# Shaping a nanobody against an Aeropyrum camini thioredoxin

The target is the thiol-disulfide isomerase and thioredoxin of Aeropyrum camini.

Target sequence: MDGRMTKIVTAKDVKDVLRELDSSKKVVIDFWSPYCKPCEIIDKILLQLIESGECKDMTIIKVNAVETPEAILTFSVLGLPTLILYEDGKEKARFYGAKDVEEIKEMLKC

Starting nanobody, numbered sequentially: QVQLVESGGGLVQAEGSLRLSCLVSGDIFSNYILGWYRQAPGKQREFVARIEDDGNTDYADSVRGRFTISKDNSKKTLYLQMGSLQPEDTAVYYCRLVRPGSYWGQGTQVTVSS

This is the structural model for those sequences.
């Protein structure tokens, strides 16, 4: 089976995010919380893009802001939802707020 | 602003040892990973070893048992102790810091002769 695929992981602490940044070429950090209604829209769009195969060869790491507040500080996240794209360990883009599918595809370079 | 400066590379005979150093200048406090990568001519840069701020380490299989990563927080220096060196270890070795962003040093050449 061809091993090219996008994976979704859930961070338990900020180190999980840093390890992923160290080990993966393309990482999308998805900062969310259960109290964030627009976060639900972003999450659905991300799943749609993964399932359709439009977004490949990346790791999406989900960070629950309520359970992992240290990550919010470490990444200087000012609000939710926030998506941050890293390539080769460098921040390339950062989105705050609700976005549609085409805006997310463009940000993620899908 | 963080800077990483590697030193300690050079020419060494097979089965020899070498210690690389990486001086980290700038402010780092917690929630970071330091590591060593290497790039041989014509190949992609590959992972060698990493150490987290709490001391947790990991190694590429090709170097496990031969190389030891360590750090000295008071000297702001990352080390790679390389033992049982073989010609295939010949590469430019790079220091890396991950703390949200990623920072790279300029590299130091290690050449292992047979």

All structures and binding effects described here are computed predictions, not laboratory measurements.

## Variant 1

Does changing the binder's E to I at position 52 and R to K at position 96 tend to improve or spoil binding?

Prediction: It tends to improve it, making this the template, the best design so far. In CDR2, I52 gives up a salt bridge to target R19 but lies against both K15 and R19, whose hydrocarbon stems may suit it. In CDR3, K96 keeps arginine's bonds to target D22. Either change could be responsible.

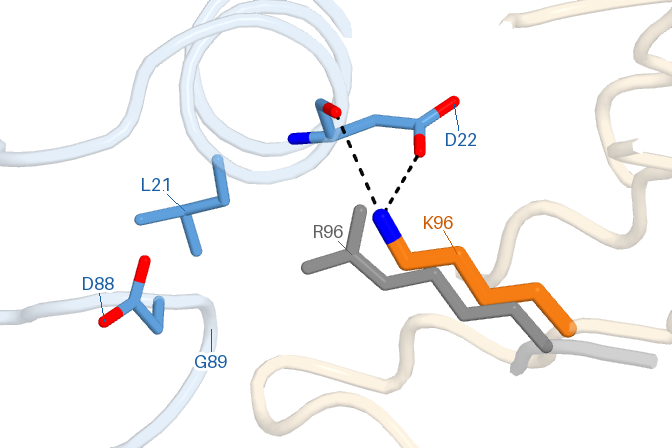
R to K at position 96, old side chain gray and new orange, with target L21, D22, D88 and G89 in blue. Each close-up shows one of several predicted models, with close polar atoms joined by dashes; only those that persist from model to model count as bonds in the text.

## Variant 2

How do N to S at position 31 and Y to E at position 32 affect the favourability of binding?

Prediction: It goes down, and the template stays. In CDR1, N31 touches target V14 and hydrogen-bonds to K15, E70 and T74, whereas the shorter serine manages only a backbone bond to K15. Y32 grazes target L18, while E32 finds no lasting partner.

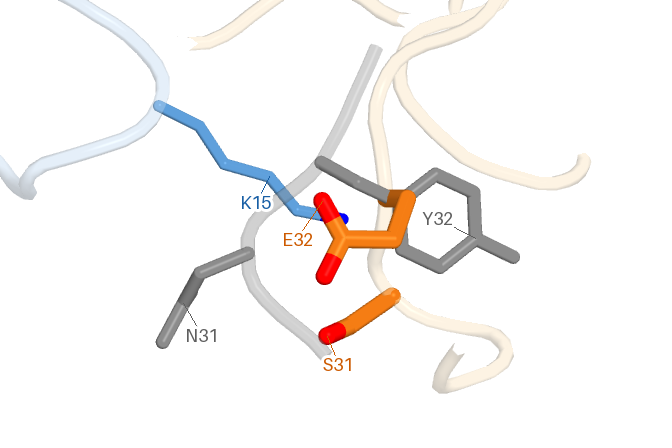
N to S at position 31 and Y to E at position 32 near target K15, with the old binder overlaid on the new pose.

## Variant 3

With N to H at position 31 and S to Q at position 102, how does binding compare with the template's?

Prediction: It is far weaker. The binder cannot be placed reliably, so the cause is unclear. Larger side chains might disturb N31's hydrogen bonds or S102's backbone pairing with target G89.

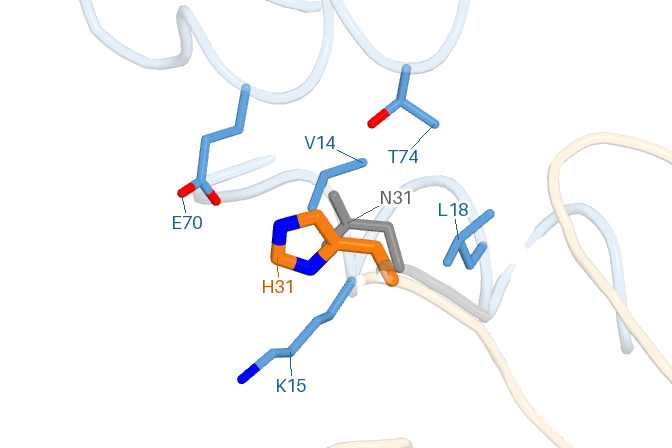
N to H at position 31, with target V14, K15, L18, E70 and T74.

## Variant 4

Do I to Q at position 52 and D to L at position 58 weaken or strengthen the association?

Prediction: They weaken it greatly, leaving no dependable pose. Polar glutamine may replace I52's packing against target K15 and R19 poorly, while leucine removes a negative charge at the edge of R19.

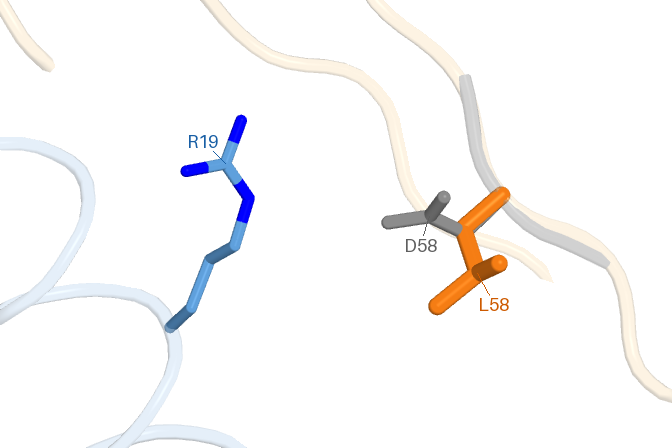
D to L at position 58 near target R19, overlaid on the earlier pose.

## Variant 5

What is expected from I to V at position 33 and I to E at position 52?

Prediction: Binding is likely much impaired, and its geometry is uncertain. I33 rests on target L18 and R19, which the shorter valine may struggle to reach. Glutamate, although accommodated in the starting design, removes I52's hydrophobic surface.

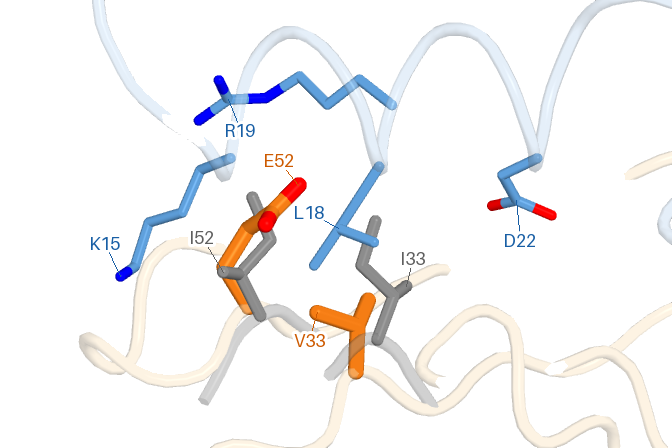
I to V at position 33 and I to E at position 52, overlaid on the earlier pose with target K15, L18, R19 and D22.

## Variant 6

Should Y to G at position 32 and V to R at position 98 make binding worse?

Prediction: No, it should be better, and both changes join the template. V98 contacts only target D22. R98 forms a salt bridge with that aspartate, lies along L18 and L21, and hydrogen-bonds to the G89 backbone. Its reach and charge plausibly help, although G32, with only glancing contacts, may contribute. The gain comes despite binder N31 losing its bonds to target E70 and T74.

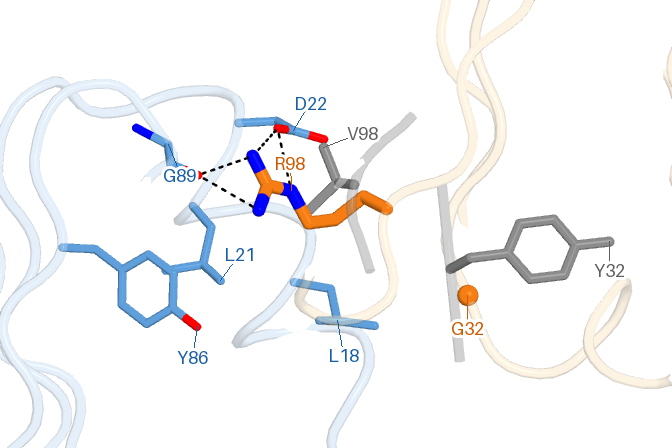
V to R at position 98 and Y to G at position 32, with target L18, L21, D22, Y86 and G89.

## Variant 7

Do D to F at position 58 and R to S at position 99 tend to improve or spoil binding?

Prediction: They tend to spoil it badly, and no trustworthy pose emerges. In this template D58 forms a salt bridge with target R19, which phenylalanine cannot do. R99 only brushes target L18, so the lost acid is the likelier cause.

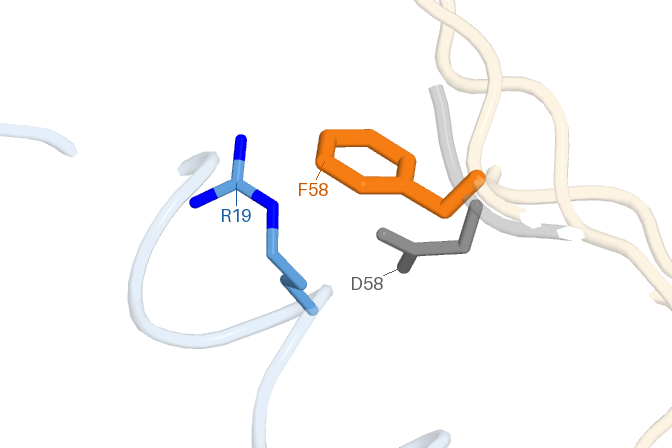
D to F at position 58, with target R19.

## Variant 8

How does N to R at position 31 affect the favourability of binding?

Prediction: It goes up, and R31 enters the template. Both residues only skim target K15 and L18, so the contacts do not explain the gain.

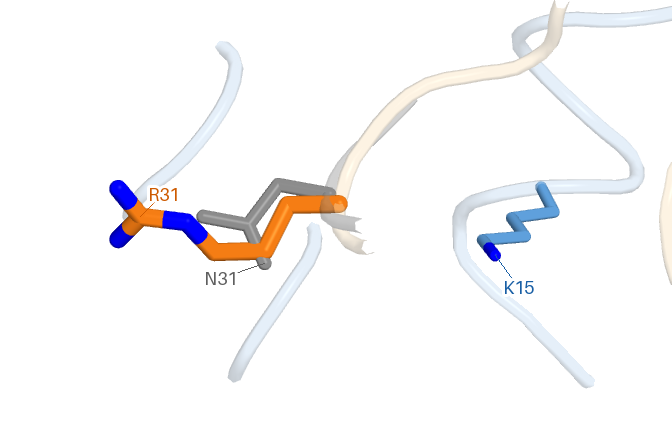
N to R at position 31, with target K15.

## Variant 9

How does the variant with R to Y at position 98 bind compared with the template?

Prediction: Far more weakly, with no reliable placement. This lone change shows how much the template depends on R98, probably because a rigid, neutral ring cannot reproduce its salt bridge to target D22 while reaching G89.

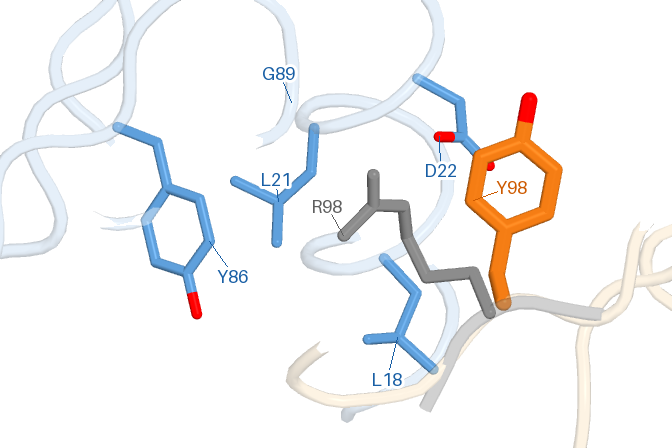
R to Y at position 98, overlaid on the earlier pose with target L18, L21, D22, Y86 and G89.

## Variant 10

Do G to N at position 32 and R to V at position 98 weaken or strengthen the association?

Prediction: They weaken it sharply, leaving the pose unresolved. Valine serves in earlier designs but lacks arginine's charge for target D22 and its reach to G89. Asparagine may also restrict the loop where glycine allows flexibility.

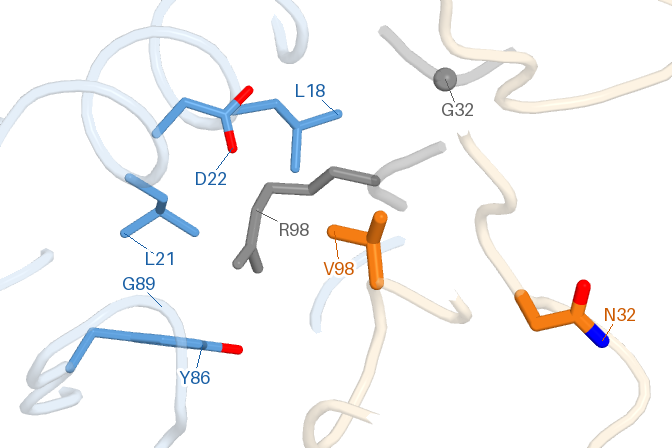
R to V at position 98 and G to N at position 32, with target L18, L21, D22, Y86 and G89.

## Variant 11

What is the expected outcome of I to Q at position 52 and R to H at position 98?

Prediction: Binding is likely severely impaired, with no clear arrangement of the complex. Histidine, shorter and mostly neutral, seems a poor partner for target D22, and glutamine may again sacrifice packing against K15 and R19.

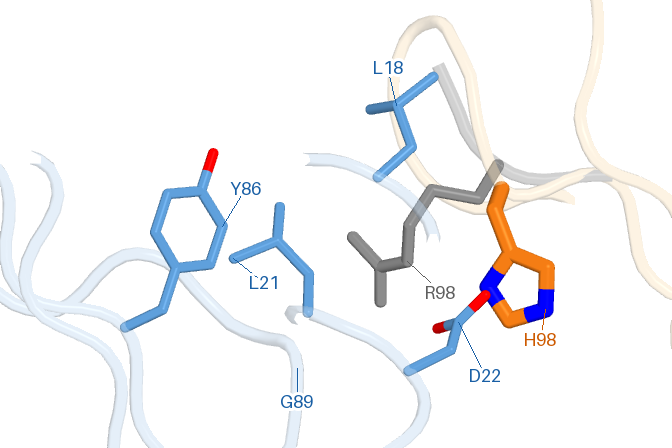
R to H at position 98, overlaid on the earlier pose with target L18, L21, D22, Y86 and G89.

## Variant 12

Should I to E at position 33 and I to M at position 52 give worse binding than the template?

Prediction: Yes, far worse, and the new contacts are uncertain. Glutamate would put a charge where I33 covers target K15, L18 and R19, perhaps costly beside the leucine. Methionine stays hydrophobic but lacks I52's branched shape.

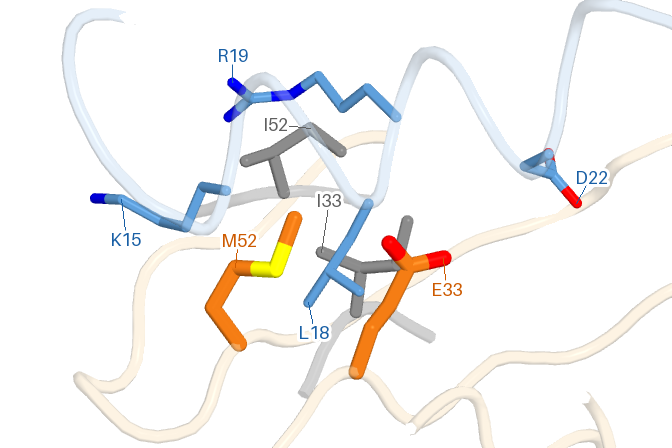
I to E at position 33 and I to M at position 52, with target K15, L18, R19 and D22.

## Variant 13

Do S to Y at position 30 and R to Y at position 98 tend to improve or spoil binding?

Prediction: They tend to spoil it severely, without a convincing pose. Y98 is already damaging alone, and replacing S30, whose backbone bonds to target K15, brings no rescue.

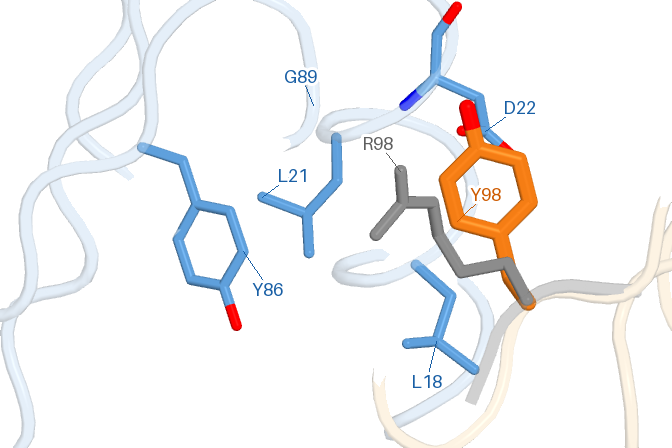
R to Y at position 98, overlaid on the earlier pose with target L18, L21, D22, Y86 and G89.

## Variant 14

How does K to R at position 96 affect the favourability of binding?

Prediction: It goes down steeply. Either residue forms a salt bridge with target D22, but with R96, binder R98 loses its packing against target D22 and G89. The bulkier arginine may crowd its neighbour, so matching the charge appears insufficient.

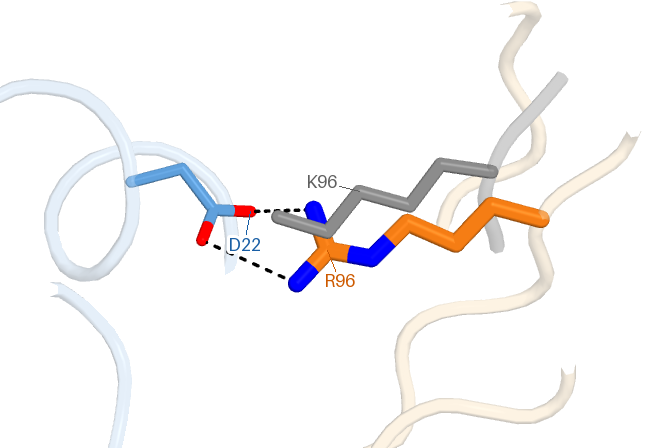
K to R at position 96, with target D22.

## Variant 15

How does the variant with R to T at position 99 bind compared with the template?

Prediction: More tightly, and it becomes the template. R99 grazes target L18 and T74, while T99 grazes L18 and L21. The benefit may be indirect: binder P100 gains a backbone hydrogen bond to target Y86, although binder S30 loses its bond to target K15.

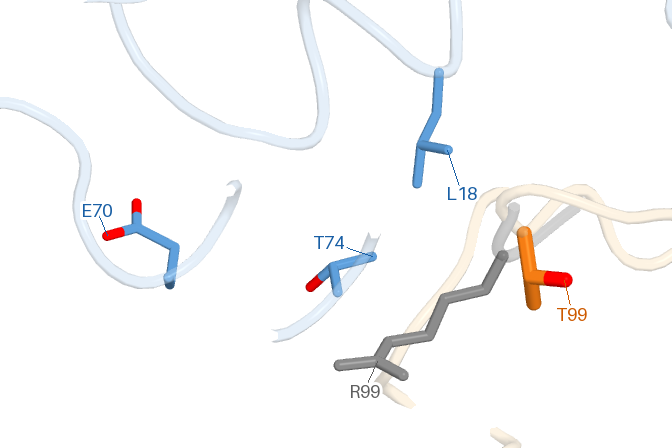
R to T at position 99, with target L18, E70 and T74.

## Variant 16

Do R to T at position 31 and R to K at position 50 weaken or strengthen the association?

Prediction: They weaken it. Position 31 stays peripheral, while position 50 shifts its faint contact from target D22 and S23 to R19. Binder D58 loses its salt bridge to R19, and binder R98 its packing against target D22 and G89, suggesting that R50 may support its neighbours.

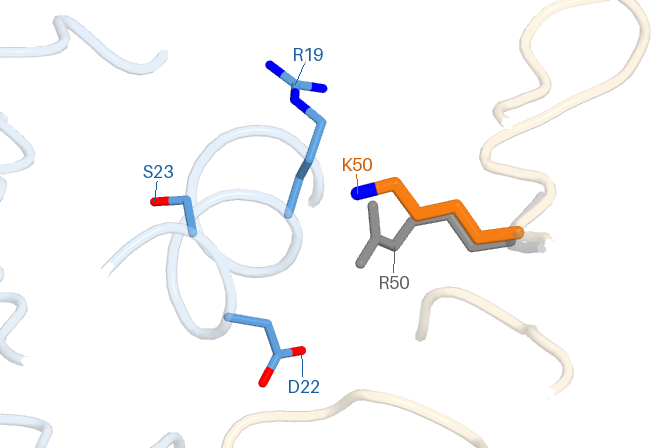
R to K at position 50, with target R19, D22 and S23.

## Variant 17

What is expected from R to S at position 31?

Prediction: Binding is likely comparable, and the template keeps R31. Both residues merely brush target L18, consistent with a position that now needs no positive charge.

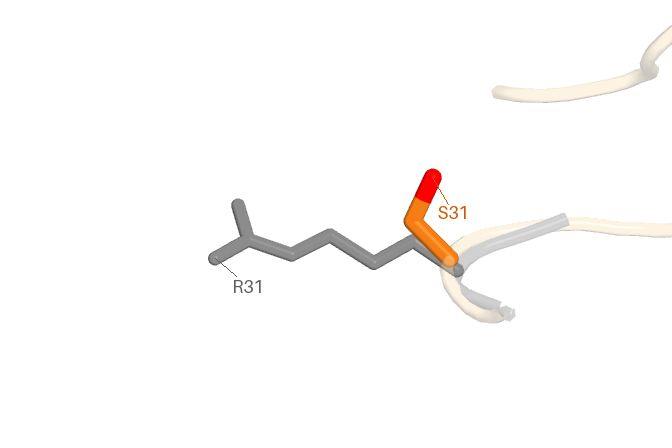
R to S at position 31, with no target residue near enough to draw.

## What does this target want from a binder?

Variant 15 is the best design overall, predicted to bind far better than the start, with a confidently modelled interface. It carries R31, G32, I52, K96, R98 and T99.

Final sequence: QVQLVESGGGLVQAEGSLRLSCLVSGDIFSRGILGWYRQAPGKQREFVARIIDDGNTDYADSVRGRFTISKDNSKKTLYLQMGSLQPEDTAVYYCKLRTPGSYWGQGTQVTVSS

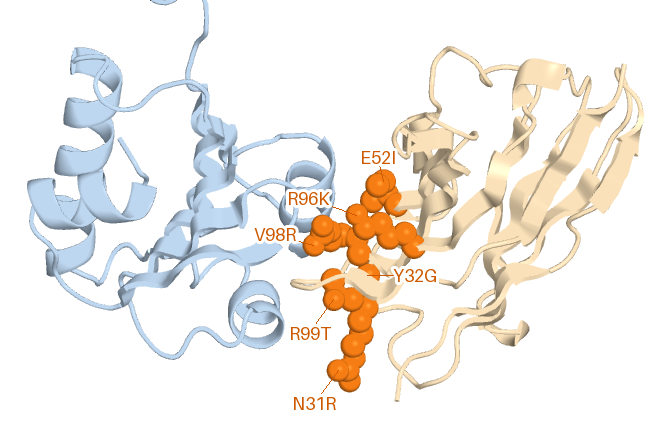
The final complex, target pale blue and binder pale orange, with side chains that differ from the start as orange spheres.

The predictions favour a binder that grips the target helix running from K15 to D22. Branched hydrophobic residues, binder I33 and I52, together cover target K15, L18 and R19, while acidic binder D58 pairs with R19. Target D22 takes positive charges from binder K96 and R98, and the long arginine also reaches target L21 and G89. Binder P100 sits against target T74 and F75 and, with threonine before it, bonds to Y86.

The predictions argue most directly against tyrosine at 98 and arginine at 96. Every variant replacing R98, I33, I52, D58 or R50 also fares worse, though paired changes blur the blame. They favour keeping those residues, with some freedom at position 31, where arginine and serine serve about equally.